Target, PBS lyase from Streptomyces: MTGTHDLTALVTSAWEAVDDPTTTRRDLSLDAIGDVLETGRLPRDEAERAAERLVALALSAEDDPVRESALHALCLATGQYRLPYRTLAPLAEHGDAFAPVLLPYVLAAVSSTHDRQALPLVQRYLRHPHPEVRAEAAGALHELRLGTACP

Starting minibinder: MDRRTARKFARHVLRAKRLVAAGPGLEPGTPEAQAIRESFSRLRQFVLEHPEADEEALRFLRSI

Predicted starting complex, target first:
């Protein structure tokens, strides 16, 4: 029987694994957190706190698979939760910290807020040297136009 | 499908879902309606290029 308390306990356990210095596959623990976020059954306040931790990991982790899993988990959360721009703002502010392979996740996450504050990041990457970054920036721009065009 | 490709597909599905949720009253021919159609067009092309594509994405496409 799975209630919201059970999912909170699963997320707590996954964070303990992420924080354990002996863990060898932190990226898999982060994927598990993403899977819980994808259900939409975690309370909103707990999902936002998880998103804040995922943002911090995306910016600080030394291991690229960990960074990519954190960013992917954030993207999964955006399917169920409208995260406020303030939660994702550090990704936009530090866009230069990300290798091109990671930028599509950042663009997708920040555009999901439907907040016009994401526009400078998205507009900058429309001319990026890598075609996959340009394609994601175009998709992000189209999504933001929908979210900021409200009368 | 490798892990990064599966995650790319997920990002496209997620954008499509967010756009449907956000815009039920969009006027045809507006830039906003065009952005939604272009997102669905990209998703359809991605699914065609990856025949092992997620069953959820195929169900989503059939529902719109």
């Amino acid at each position: 029987m799975t209630g919201t308390h059970d999912l909170t306990a699963l997320v707590t356990s996954a964070w303990e694994a992420v924080d354990d210095p002996t863990t060898t596959r932190r990226d898999l623990s982060l994927d598990a957190i993403g899977d819980v976020l994808e259900t939409g059954r975690l309370p909103r306040d707990e999902a936002e706190r998880a998103a804040e931790r995922l943002v911090a990991l995306a910016l600080s982790a030394e291991d690229d698979p960990v960074r990519e899993s954190a960013l992917h988990a954030l993207c999964l959360a955006t399917g169920q939760y409208r995260l406020p721009y303030r939660t994702l703002a550090p990704l936009a502010e530090h866009g230069d910290a990300f290798a091109p392979v990671l930028l599509p996740y950042v663009l997708a996450a920040v555009s999901s807020t439907h907040d016009r504050q994401a526009l400078p990041l998205v507009q900058r990457y429309l001319r990026h040297p890598h075609p996959e970054v340009r394609a994601e920036a175009a998709g992000a721009l189209h999504e933001l136009r929908l979210g900021t065009a409200c009368p | 499908m490798d892990r990064r490709t599966a995650r790319k597909f997920a990002r496209h599905v997620l954008r499509a879902k967010r756009l449907v949720a956000a815009g039920p009253g969009l006027e045809p021919g507006t830039p906003e309606a065009q952005a939604i159609r272009e997102s669905f067009s990209r998703l359809r092309q991605f699914v065609l290029e990856h025949p092992e594509a997620d069953e959820e994405a195929l169900r989503f496409l059939r529902s719109i």

All structures and binding outcomes here are predicted by a computer model, not measured.

## Candidate 1

Binder Lys17, in helix 1, makes no steady target contact. What does K17F do?

Result: Computed binding goes down sharply, and the model cannot place the binder confidently. No lost lysine contact explains this. The parent sequence, meaning the best design so far, stays.

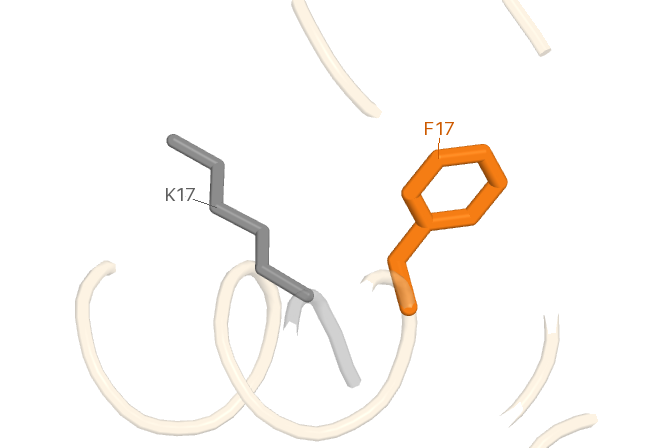
K17F overlaid on the earlier pose, with old side chains gray, new ones orange and target residues blue, though none is near enough to appear here. Each close-up shows one of several predicted models, with close polar atoms joined by dashes; a bond that most other predictions lack is treated as absent in the text.

## Candidate 2

Binder Ala6, in helix 1, also lacks a steady contact. How does A6R fare?

Result: Predicted binding is about the same. Arg6 finds no lasting partner either, and the parent is kept.

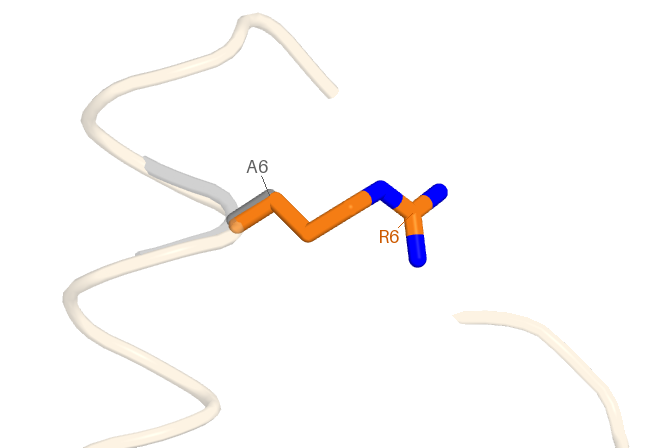
A6R, with no target residue close enough to draw.

## Candidate 3

In binder helix 1, His12 grazes target Glu136 and Leu14 rests on target Cys75 and Leu76. Binder Arg18 hydrogen-bonds to target Thr78, lies against Ser112 and forms a salt bridge with Glu143. What follows from H12L/L14F/R18L?

Result: This is a far poorer predicted binder, with no reliable pose, and it is dropped. Losing Arg18's polar bonds is a plausible cause, but the mutations are not tested separately.

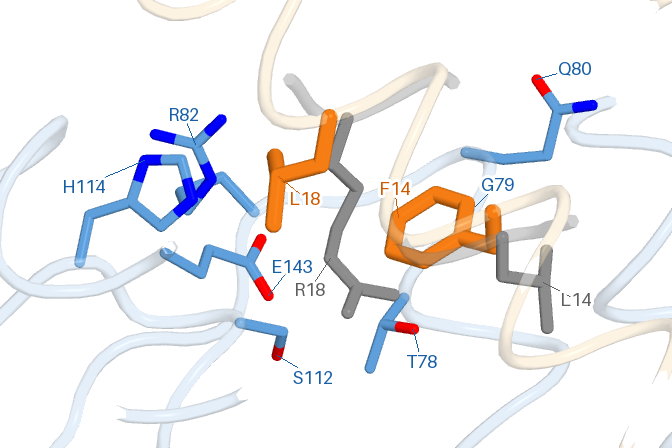
R18L and L14F overlaid on the earlier pose, near target Thr78, Ser112 and Glu143.

## Candidate 4

In binder helix 2, Pro31 brushes target Arg145, while Glu32 and Ile36 lean on target Leu146. What is the effect of P31I/E32G/I36T?

Result: Computed binding holds level, so the parent stays. Binder Ile31 and Gly32 only skim the target and Thr36 has no steady contact, suggesting that this packing contributes little.

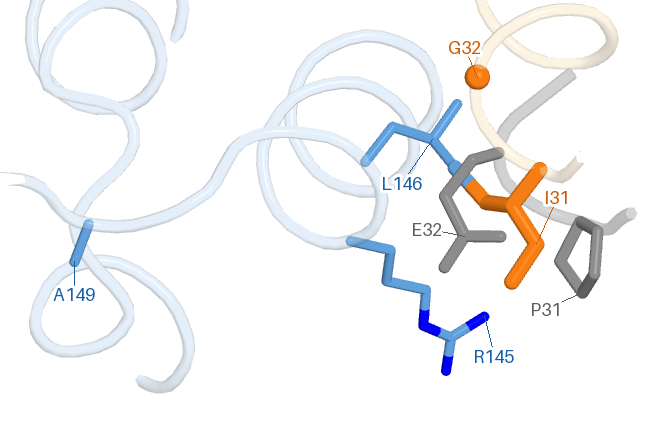
P31I and E32G beside target Arg145 and Leu146.

## Candidate 5

Binder Leu19 in helix 1 sits against target Glu143 and Leu146. Binder Glu38 in helix 2 grazes target His142, and binder Ser63 in helix 3 has no steady partner. How does L19V/E38R/S63R compare?

Result: By the model, it is about as likely to bind, and it is not adopted. The smaller valine keeps leucine's partners, and neither arginine adds a firm contact.

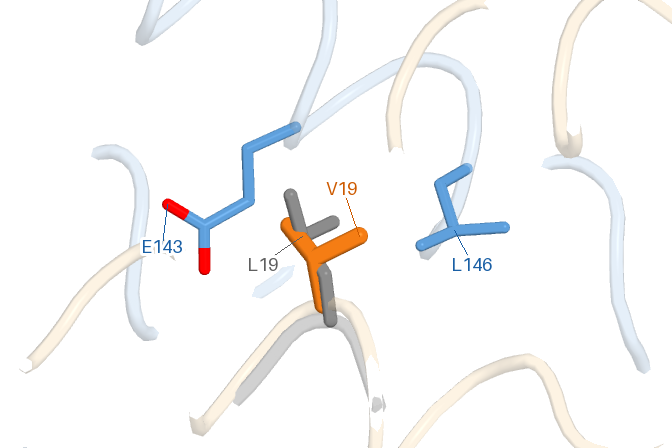
L19V with target Glu143 and Leu146.

## Candidate 6

Binder Arg7, in helix 1, forms a salt bridge with target Asp31, hydrogen-bonds to Ser69 and lies along His72 and Tyr105. What happens with R7Y?

Result: Computed binding goes down, and Arg7 stays. Tyrosine hydrogen-bonds to target Asp31 and Ser69 and nestles against Glu68, His72 and Tyr105. It is uncharged, however, so the lost salt bridge probably accounts for the drop.

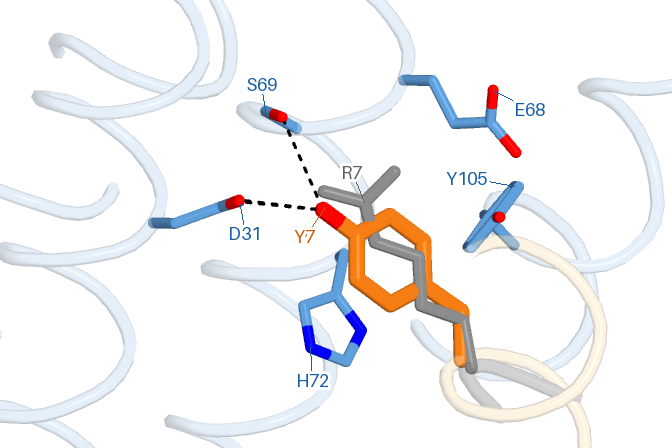
R7Y among target Asp31, Glu68, Ser69, His72 and Tyr105.

## Candidate 7

Binder Leu19 touches target Glu143 and Leu146, while binder Gly23 in helix 1 and Arg37 in helix 2 have no steady contacts. What does L19V/G23R/R37F do?

Result: A far better predicted binder emerges and becomes the parent sequence. Binder Val19 adds packing against target His142, which Arg23 just reaches, while Phe37 has no steady contact. Elsewhere, binder Arg44 gains a salt bridge to target Glu38. No single mutation can be credited, and L19V was also part of candidate 5, which made no difference.

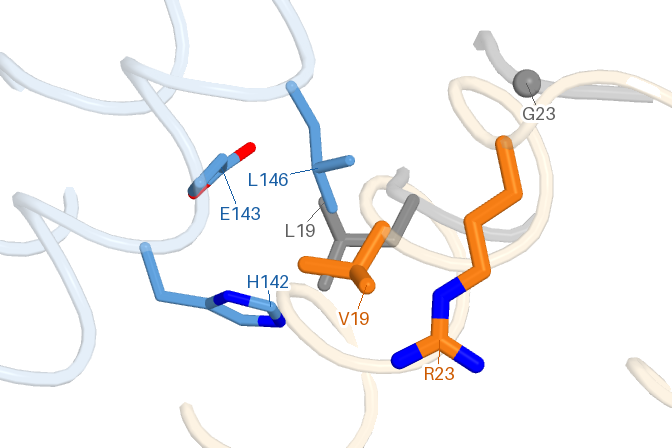
L19V and G23R near target His142, Glu143 and Leu146.

## Candidate 8

Binder Lys17 still has no steady target contact. How does K17F fare in this parent?

Result: Computed binding goes up, and the mutation is carried forward. Phe17 settles on target Gly79, whose lack of a side chain leaves room for a ring, and binder loop residue Glu27 gains a salt bridge to target Arg82. Given candidate 1, the benefit appears to depend on the background, perhaps because binder Phe37 offers a nonpolar neighbor where arginine stood.

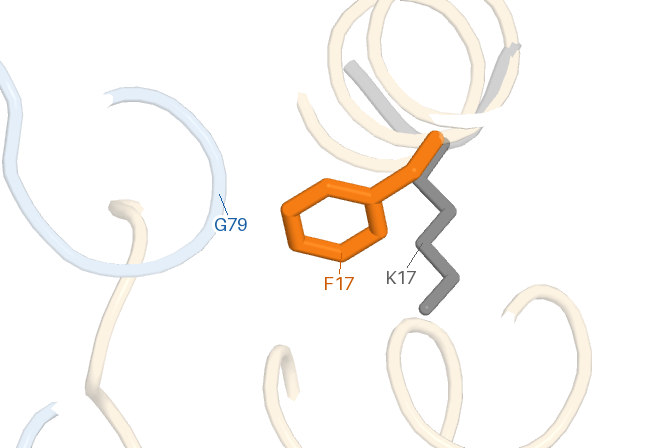
K17F beside target Gly79.

## Candidate 9

Binder Gln45, in helix 2, has no lasting partner on the target. What comes of Q45R?

Result: Predicted binding is essentially unchanged, and the parent stands. Arg45 makes no steady contact, so its charge seems to go unused.

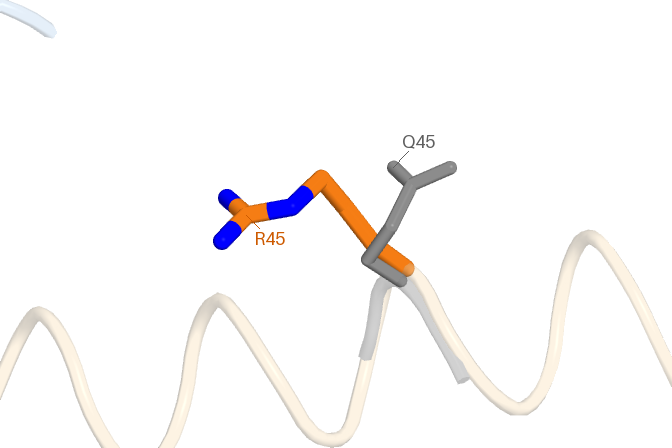
Q45R, with no target residue in drawing range.

## Candidate 10

Binder Phe37 now lies against target Gly79 and Gln80. How does F37H compare?

Result: The model rates it about as likely to bind, and Phe37 stays. Histidine still covers target Gly79, suggesting that a more polar ring can serve here.

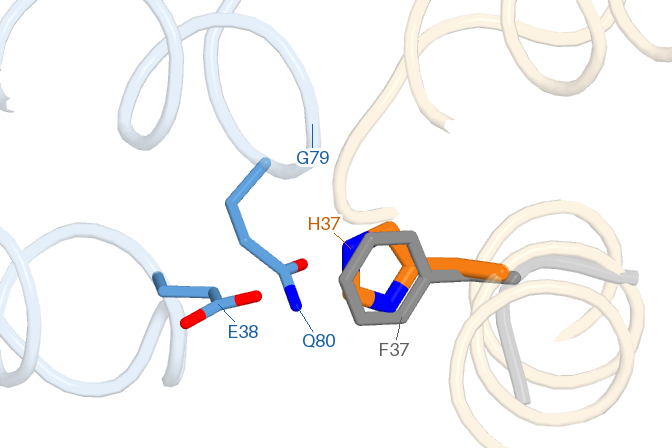
F37H with target Glu38, Gly79 and Gln80.

## Candidate 11

Binder Ala16, in helix 1, makes no steady target contact. What does A16L do?

Result: Computed binding falls steeply, so alanine is retained. Leu16 has no steady contact either, leaving the drop unexplained by the interface. The larger side chain may crowd the binder's own helices.

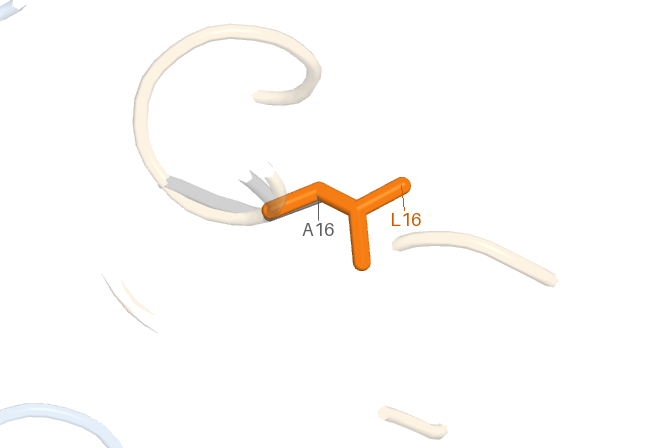
A16L, with no target residue near enough to show.

## Candidate 12

In binder helix 1, Arg7 engages target Asp31, Ser69, His72 and Tyr105, Ala10 grazes target His72, and Ala22 grazes target His114. What is the outcome of R7A/A10K/A22L?

Result: It is much less likely to bind, by the model, and is discarded. Binder Lys10 gains a salt bridge to target Glu38 and Leu22 packs against target His114, but Ala7 keeps only target Tyr105. Losing Arg7 is the likeliest cause, in line with candidate 6, though it is not isolated here.

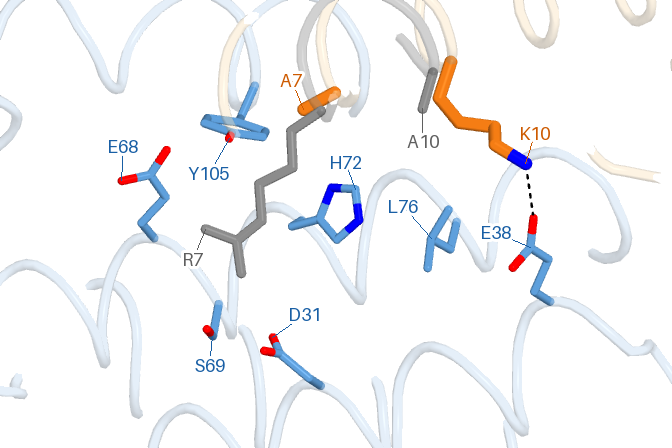
R7A and A10K near target Asp31, Glu38, Leu76 and Tyr105.

## Candidate 13

Binder Ala22 brushes target His114. In the loop after binder helix 1, Leu26 skims target Arg82, and Gly29 makes a backbone-to-backbone hydrogen bond with target Gln80. How does A22N/L26D/G29A fare?

Result: Computed binding goes down a long way, and the parent remains. Binder Asn22 and Asp26 make only glancing contacts, Ala29 loses the backbone bond, and Glu27 loses its salt bridge. The loop may need glycine's flexibility, although any of the mutations could be responsible.

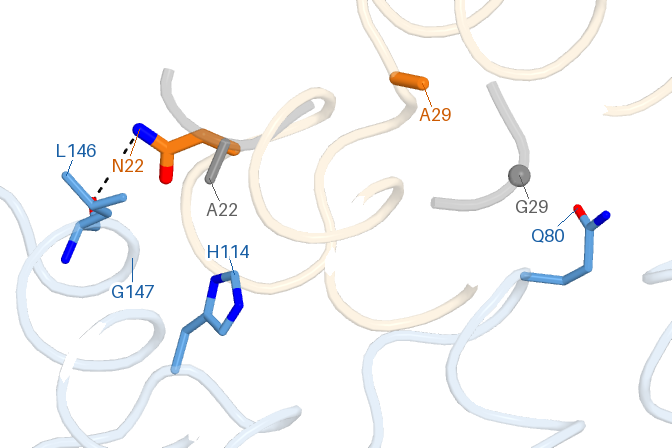
A22N and G29A with target Gln80, His114, Leu146 and Gly147.

## Candidate 14

Binder Glu27 pairs with target Arg82, binder Pro28 rests on target Gln80, Tyr81 and Arg82, and binder Phe37 covers target Gly79 and Gln80. What follows from E27R/P28Y/F37H?

Result: This is a poorer predicted binder and is set aside. Binder Tyr28 and His37 keep the packing and add hydrogen bonds, but Arg27 has no steady partner. Since F37H alone was neutral, the loop mutations are the likelier cause, perhaps through placing a positive charge near target Arg82.

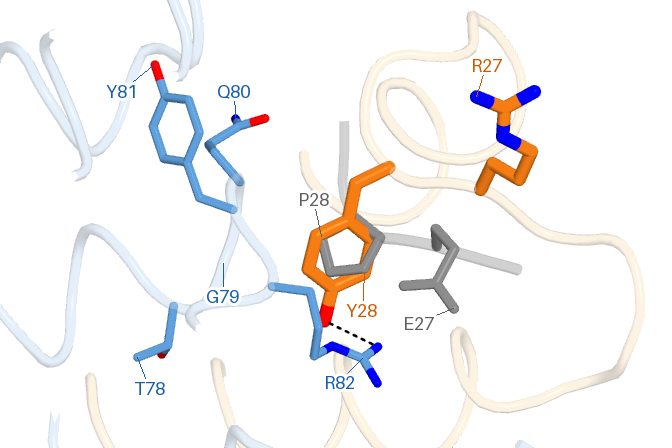
P28Y and E27R by target Gln80, Tyr81 and Arg82.

## Candidate 15

Binder Pro28 sits against target Gln80, Tyr81 and Arg82. What does P28S do?

Result: Computed binding drops sharply, so proline stays. Ser28 makes no steady contact, and binder Phe17, Glu27 and Gln34 also lose contacts with this target region. Serine is probably too small and polar to anchor the loop.

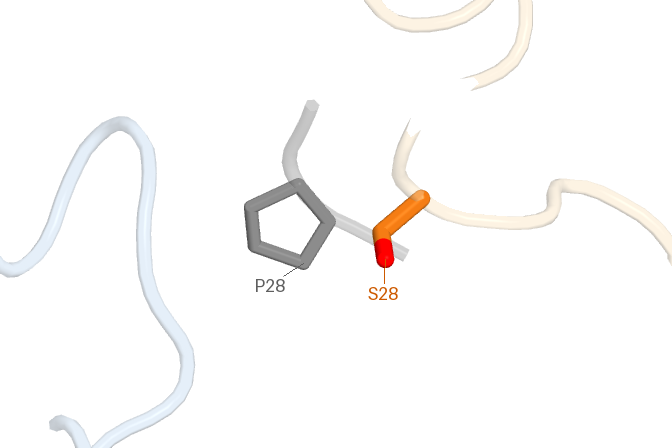
P28S, with the old binder overlaid on the new pose and no target residue close enough to draw.

## Candidate 16

Binder Arg7 bonds to target Asp31 and Ser69, binder Phe17 rests on target Gly79, and binder Leu26 brushes target Arg82. How does R7Q/F17W/L26K compare?

Result: The model finds it far less likely to bind and gives no trustworthy pose, so the parent is kept. Glutamine cannot replace Arg7's salt bridge, but the other mutations may contribute too.

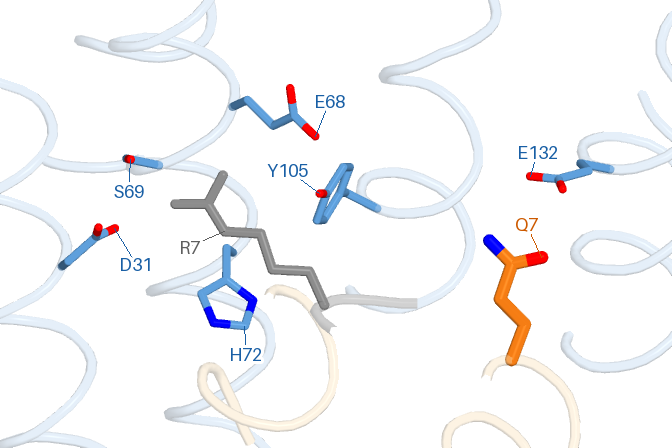
R7Q overlaid on the earlier pose, near target Asp31, Ser69, His72 and Tyr105.

## Candidate 17

Binder Pro28 contacts target Gln80, Tyr81 and Arg82. What happens with P28V?

Result: Predicted binding scarcely moves, and the parent stays. Valine keeps the same partners. Compared with serine, this suggests that nonpolar bulk matters more than proline's ring.

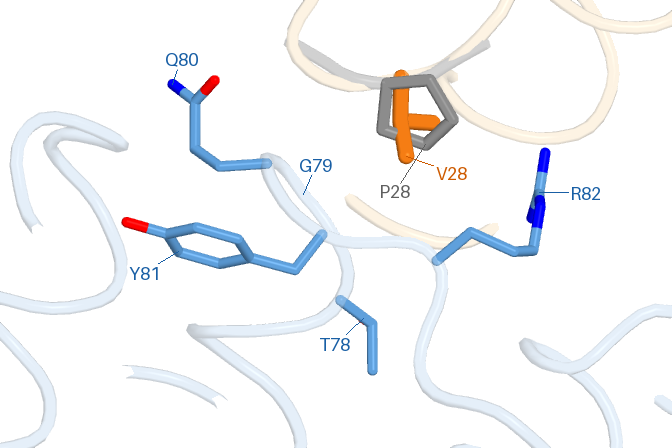
P28V beside target Gln80, Tyr81 and Arg82.

## Candidate 18

Binder Arg7 bonds to target Asp31 and Ser69 and lies along His72 and Tyr105. What is the effect of R7L?

Result: It is a much poorer predicted binder, with no dependable pose, and is dropped. Leucine offers neither charge nor side-chain hydrogen bonds, which may explain why it costs more than tyrosine did in an earlier parent.

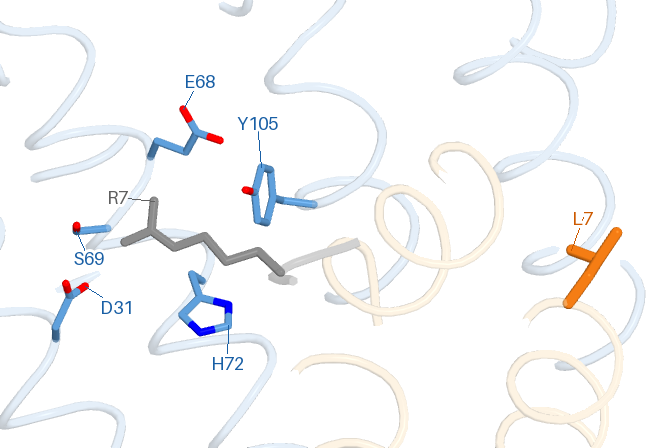
R7L overlaid on the earlier pose, among target Asp31, Glu68, Ser69, His72 and Tyr105.

## Candidate 19

Binder Phe9, in helix 1, has no steady target contact. How does F9L fare?

Result: Computed binding goes up, and this becomes the parent sequence. Leu9 has no steady contact either, so the interface does not explain the gain. It may fit better within the binder itself.

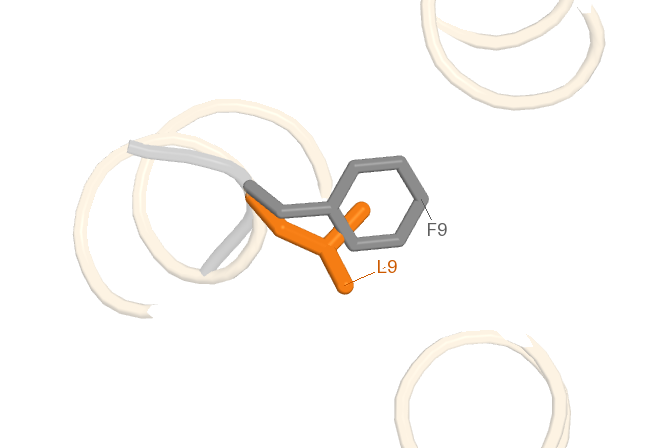
F9L, with no target residue near enough to draw.

## What the predictions favor

Candidate 19 is the best design overall, carrying F9L/K17F/L19V/G23R/R37F. It is a far better predicted binder than the starting design, and its interface is modelled with confidence.

Final sequence: MDRRTARKLARHVLRAFRVVAARPGLEPGTPEAQAIFESFSRLRQFVLEHPEADEEALRFLRSI

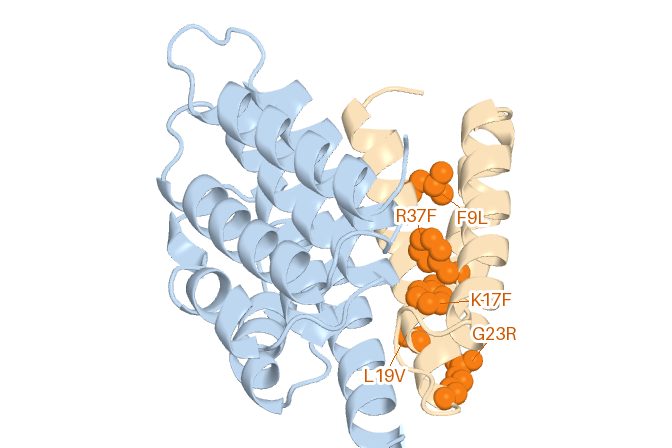
The final complex, with the target pale blue, the binder pale orange and the side chains that differ from the start as orange spheres.

The predictions favor arginines along binder helix 1 facing the target's acidic residues. The evidence is clearest for binder Arg7, which joins target Asp31 and Ser69: every candidate replacing it loses predicted binding. Binder Arg3 pairs with target Asp27 and Asp31, Arg4 with Glu68, Arg11 with Glu136, Arg15 with Glu136 and Glu143, and Arg18 with Glu143, though none is tested alone. From helix 2, binder Arg44 reaches target Glu38.

Nonpolar packing complements these charges, with binder Leu14 on target Leu76 and binder Val19 against target Glu143. Around target Gly79 to Arg82, the model favors phenylalanine at binder position 17 once L19V/G23R/R37F is present, a ring such as phenylalanine or histidine at 37, and proline or valine at 28. Away from the interface, it prefers leucine to phenylalanine at 9.

The changes to avoid are an uncharged residue at binder position 7, serine at 28 and leucine at 16. Replacing binder Glu27 or Gly29 also looks risky, though that evidence comes only from combined mutations.